The starting design was a 67-residue minibinder set against a ChsH2 C-terminal OB-fold domain-containing protein from Pseudomonadota.

Target sequence: MNITKYEGGHVGDFAEGLVLQGARILASGEVRFPPPEFLHGEGVVEPLSLGITGRLYTYTTVHPGKAPAYSLAMVDFDYGLRAFGRLVWEGDTAPAIGAVVRAVPFALSDGTSDYAFEPLKGDAA

Starting binder: GKKYYPVYVSMMFQLPGGRSVEFYYRPLVEVDEDEDEDAVYRLIKRIVKRIFEKMEEDVEYIEEVLQ

The binder's first strand ran alongside a target strand, making backbone hydrogen bonds to target Thr58 and Thr60. Its helix laid Val48 and Phe52 over a largely hydrophobic surface that included target Leu72, Met74 and Phe84, flanked by salt bridges. Each design below was compared with the parent sequence, meaning the best binder up to that point. All structures and outcomes were predicted by a model, and none was checked by experiment.

## Design 1: F13L and V48E

Binder Phe13, on the first strand, rested against target Tyr57, while Val48 in the helix touched target Thr60, Leu72 and Phe84. With both replaced, predicted affinity fell sharply, and the model could not place the binder reliably. Burying a carboxylate at position 48 was a likely cause, although shrinking Phe13 may also have hurt.

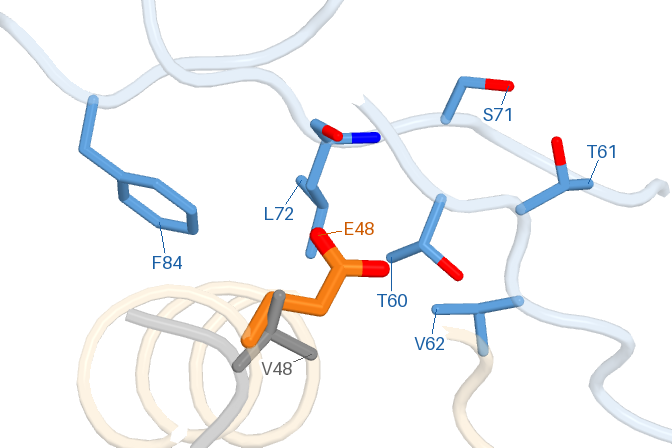
V48E, laid onto the parent's pose near target Thr60, Leu72 and Phe84, with the old side chain gray, the new one orange and target residues blue. Dashes in these pictures mark polar contacts in a single prediction; the text counts only contacts that most of the models share.

## Design 2: F13Y

This edit added a hydroxyl to the binder ring that lay against target Tyr57. Computed binding hardly moved. Tyr13 made no consistent contact, suggesting that the ring contributed little in this pose.

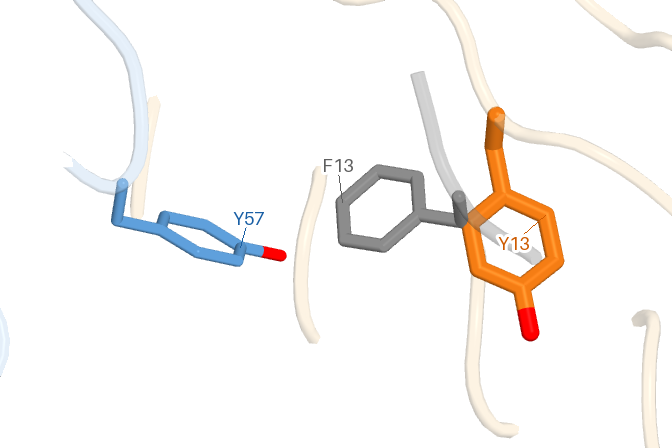
F13Y beside target Tyr57.

## Design 3: R42E

The charge was reversed at helix residue Arg42, the salt-bridge partner of target Asp110. Predicted affinity held level. Glu42 only grazed target Leu108, while binder Glu56 gained contact with target Tyr57. The bridge appeared dispensable, as solvent-exposed ion pairs often are.

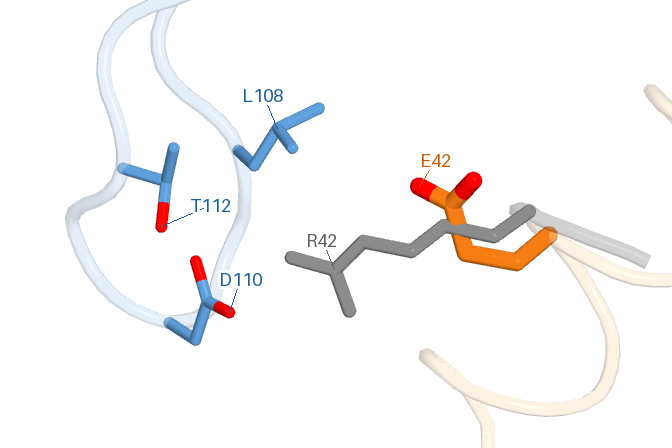
R42E near target Leu108, Asp110 and Thr112.

## Design 4: S10M and I44K

Strand residue Ser10 had a backbone hydrogen bond to target Thr58, and helix residue Ile44 leaned on target Val62. Changing both gave a far poorer predicted binder, with no dependable bound arrangement. Lysine probably put charge into a nonpolar contact, but its effect could not be separated from that of the bulkier methionine.

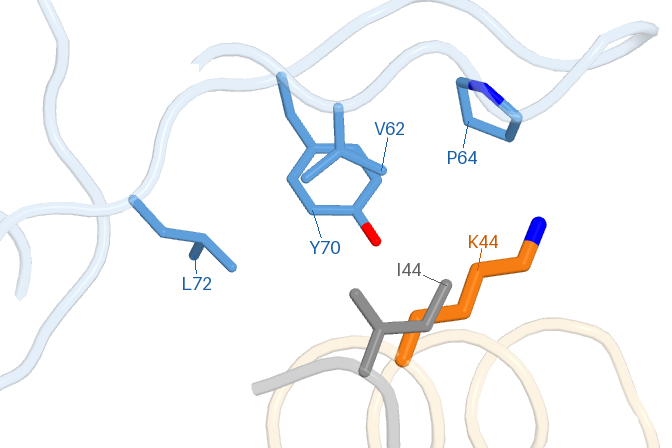
I44K among target Val62, Pro64, Tyr70 and Leu72.

## Design 5: V7F

An aromatic ring replaced Val7, a strand residue touching target Val62. By the model, this design was about as likely to bind as the parent sequence. Phe7 kept that contact, and binder Pro6 added a backbone hydrogen bond with target Gly65, without evident benefit.

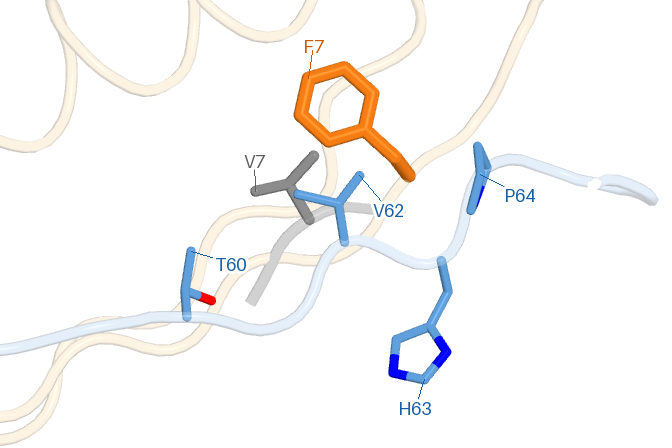
V7F near target Thr60, Val62, His63 and Pro64.

## Design 6: Y41W and K49W

Tryptophan replaced two helix residues: Tyr41, which met target Tyr70, Arg86 and Leu108, and Lys49, which lay on target Phe84. Computed binding went down steeply. No convincing complex emerged, perhaps because one or both indole rings were too large for the helix to settle against the target.

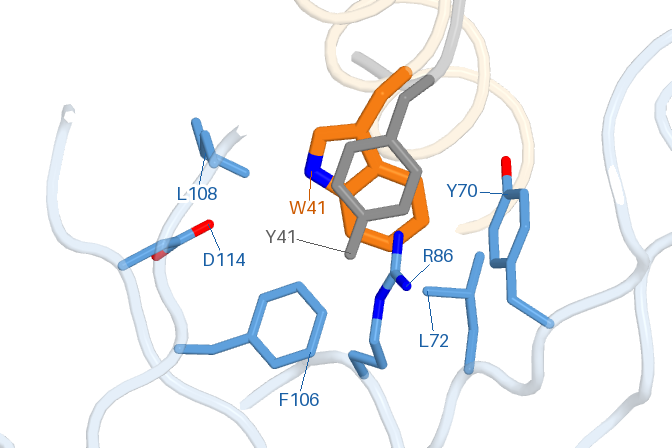
Y41W among target Tyr70, Arg86, Phe106 and Leu108.

## Design 7: D38H and R42I

Helix residue Asp38 hydrogen-bonded to target Ser109 and the backbone of target Asp110, close to the negative charge that binder Arg42 paired with. Replacing both left predicted binding essentially unchanged. His38 touched target Leu108 and hydrogen-bonded to Asp110, but Ile42 found no lasting partner and binder Tyr41 lost Leu108. Gains and losses may have cancelled.

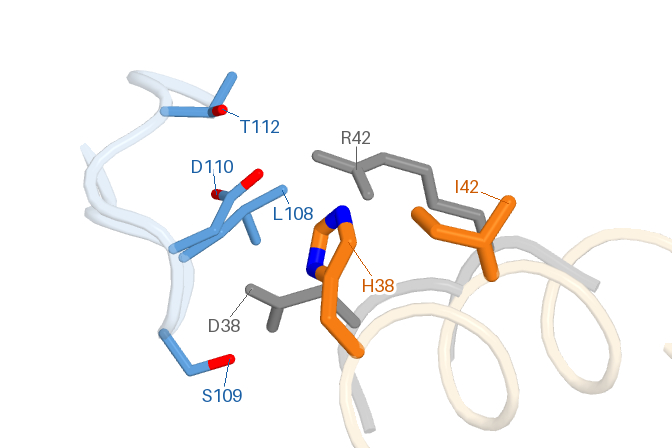
D38H and R42I beside target Leu108, Ser109, Asp110 and Thr112.

## Design 8: V7I

Binder Val7 was lengthened by one carbon where it met target Val62. Predicted affinity neither rose nor fell appreciably, so the starting design remained the parent sequence. Ile7 made the same contact, and the site seemed to accept hydrophobic side chains of several sizes.

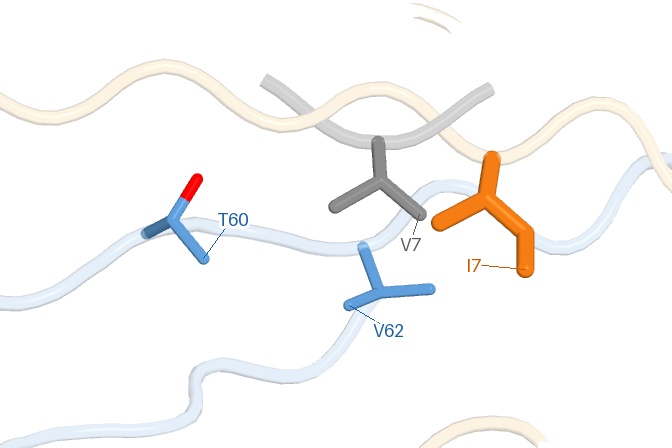
V7I next to target Thr60 and Val62.

## Design 9: M11A

Met11, a strand residue lying against target Thr58, was cut back to a methyl group. Predicted binding was much stronger, and this design became the parent sequence.

Ala11 only brushed target Thr58 and Tyr59, but binder Gln14 reached target Ile97 and binder Glu56 met target Tyr57. The backbone hydrogen bond to Thr58, originally made by binder Ser10, now came from Met12. Removing the long side chain probably let the strand seat in a better register.

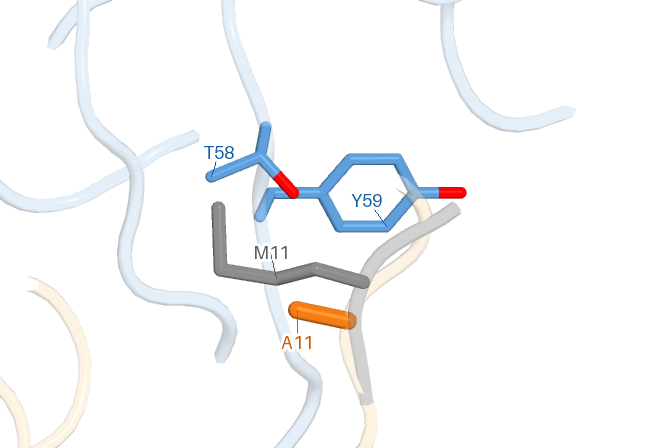
M11A near target Thr58 and Tyr59, with the old binder laid onto the new pose.

## Design 10: D38K and R42T

Binder Asp38 hydrogen-bonded to the target's Ser109–Asp110 loop, and Arg42 engaged target Asp110 and Thr112. After both edits, computed binding stayed about where it was. Lys38 took over the salt bridge and the Thr112 hydrogen bond while Thr42 sat idle, so the positive charge seemed simply to have moved by a helical turn.

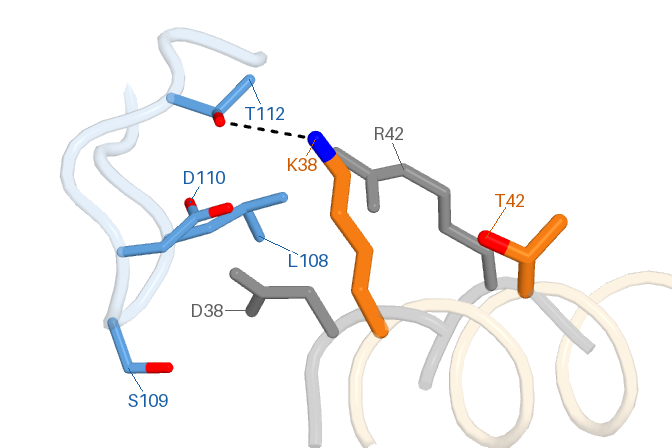
D38K and R42T near target Ser109, Asp110 and Thr112.

## Design 11: F13Y

Tyrosine again replaced binder Phe13, which now touched target Thr58 as well as Tyr57. This time predicted affinity fell. Tyr13 kept both neighbors, so the contacts did not explain the loss. Possibly the reseated strand left the hydroxyl less room or less access to water than in the starting pose.

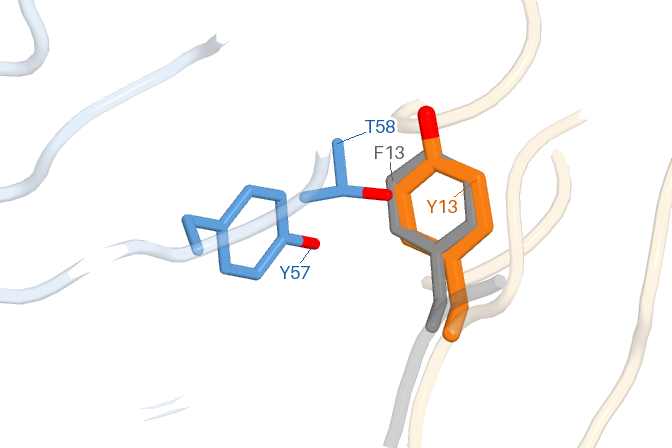
F13Y against target Tyr57 and Thr58.

## Design 12: M12N and Y25D

Binder Met12 made the backbone hydrogen bond to target Thr58, whereas Tyr25, on the second strand, had no regular target contact. The pair of edits gave a better predicted binder, and both were carried forward.

Asn12 kept the backbone bond, and Asp25 stayed out of the interface. Binder Tyr5, Val7 and Tyr41 regained their original contacts with target Pro64, Val62 and Arg86, respectively, while binder Glu56 lost its packing against target Arg82. A small change in seating was a plausible reason, but neither edit could be credited alone.

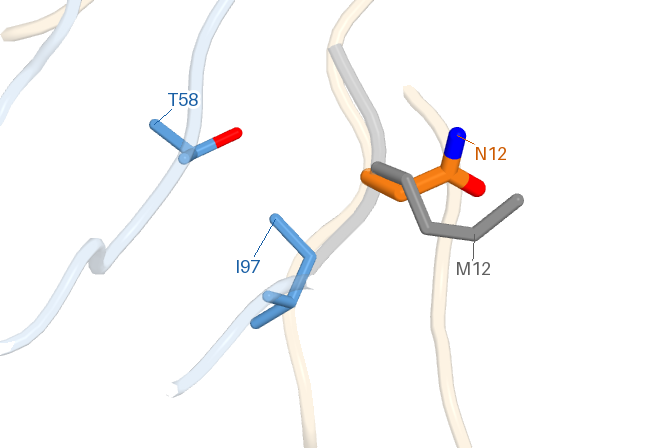
M12N near target Thr58 and Ile97.

## Design 13: F52M

Methionine replaced helix residue Phe52, whose ring spanned target Thr58, Tyr59, Thr60, Ala73, Met74 and Phe84. Predicted binding was comparable to that of the parent sequence. Met52 gave up Ala73 and Phe84 but held the rest, suggesting that a flexible hydrophobic chain could fill enough of this site.

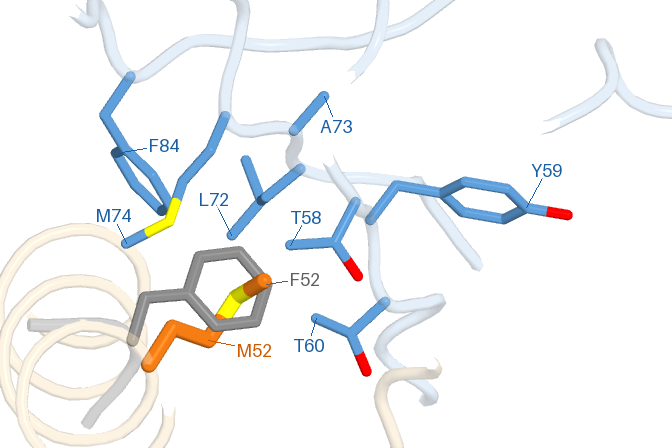
F52M over target Thr58, Thr60, Met74 and Phe84.

## Design 14: A11E and Y41Q

Binder Ala11 lay lightly against target Thr58 and Tyr59. Binder Tyr41 contacted target Tyr70, Arg86 and Leu108, also hydrogen-bonding to Arg86. With these edits the design was far less likely to bind, by the model, and its position became uncertain. Glutamate may have crowded the strand with bulk and charge, glutamine may have sacrificed aromatic packing, or both.

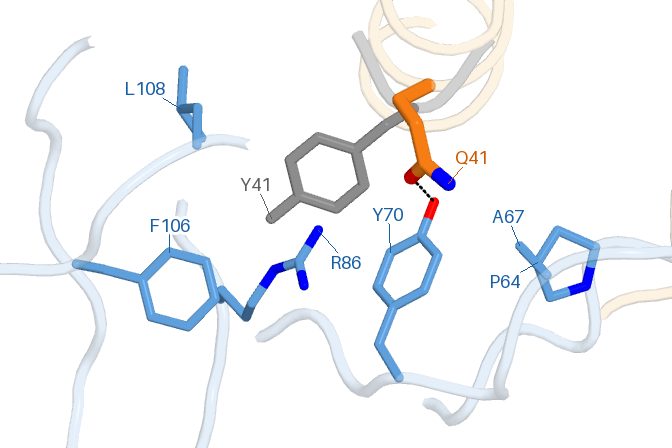
Y41Q among target Tyr70, Arg86, Phe106 and Leu108.

## Design 15: F13A

This edit removed the binder ring that covered target Tyr57 and Thr58. Computed binding went down by a large margin. Ala13 scarcely reached Tyr57, and binder Glu56 lost target Tyr57 and Met74, although binder Met55 picked up Thr58. The phenyl ring apparently anchored this end of the interface.

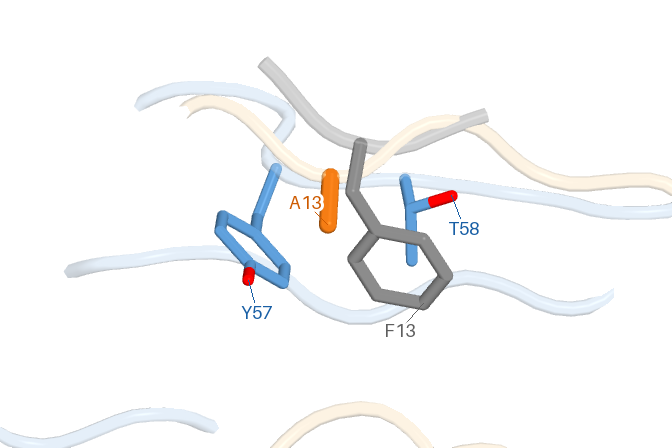
F13A beside target Tyr57 and Thr58.

## Design 16: F52L and E53K

Binder Phe52 stretched from the target's Thr58–Thr60 strand to Met74 and Phe84, and its helix neighbor Glu53 just reached Met74. The two edits made little difference to predicted affinity. Leu52 retained only Met74 and Phe84, while Lys53 settled against Met74, its aliphatic stem perhaps making up for some lost packing.

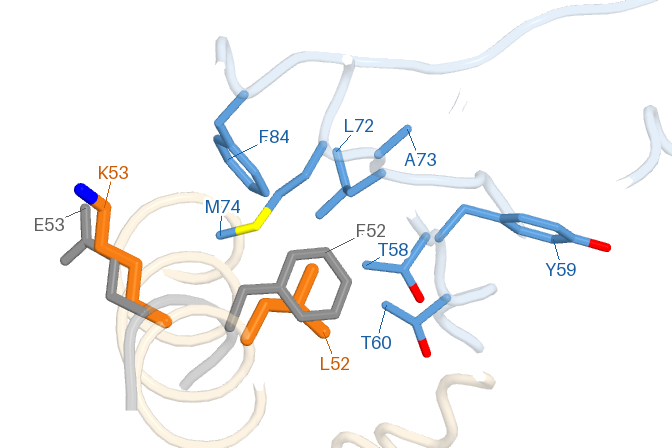
F52L and E53K near target Thr58, Thr60, Met74 and Phe84.

## Design 17: Y61E

Glutamate replaced Tyr61, which sat late in the binder's helix without a persistent target contact. Computed binding was much the same. Glu61 also stayed clear of the target, which probably explained the tolerance.

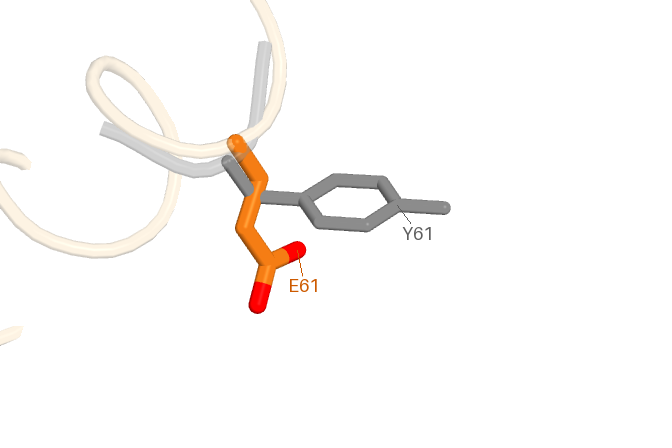
Y61E, with no target residue close enough to draw.

## What the predictions favored

The best design was Design 12, which carried M11A, M12N and Y25D. Its predicted binding was far stronger than the starting design's, and its interface was modelled with confidence.

Final binder: GKKYYPVYVSANFQLPGGRSVEFYDRPLVEVDEDEDEDAVYRLIKRIVKRIFEKMEEDVEYIEEVLQ

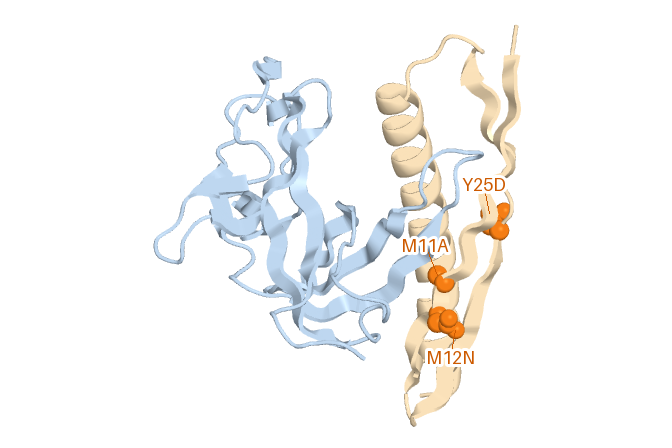
The final complex, with the target pale blue, the binder pale orange and the side chains changed by M11A, M12N and Y25D as orange spheres.

The predictions favored a binder strand hydrogen-bonded through the backbone at positions 10 and 12 to target Thr60 and Thr58. The clearest preferences were a small side chain at 11 and, with alanine there, phenylalanine rather than tyrosine or alanine at 13. Asn12 and Asp25 helped as a pair, and position 7 accepted several hydrophobic residues in the starting pose.

On the helix, the favored arrangement kept Tyr41 against target Tyr70, Arg86 and Leu108, with nonpolar residues at 44, 48 and 52, the last tolerating different shapes. Binder Lys45 and Glu56 formed salt bridges with target Asp114 and Arg82 but were never varied, while rearranging charges at 38 and 42 brought no predicted gain. The changes to avoid were charge at 11, 44 or 48, glutamine at 41, and tryptophan at 41 or 49, though each of these warnings came from a design with two edits.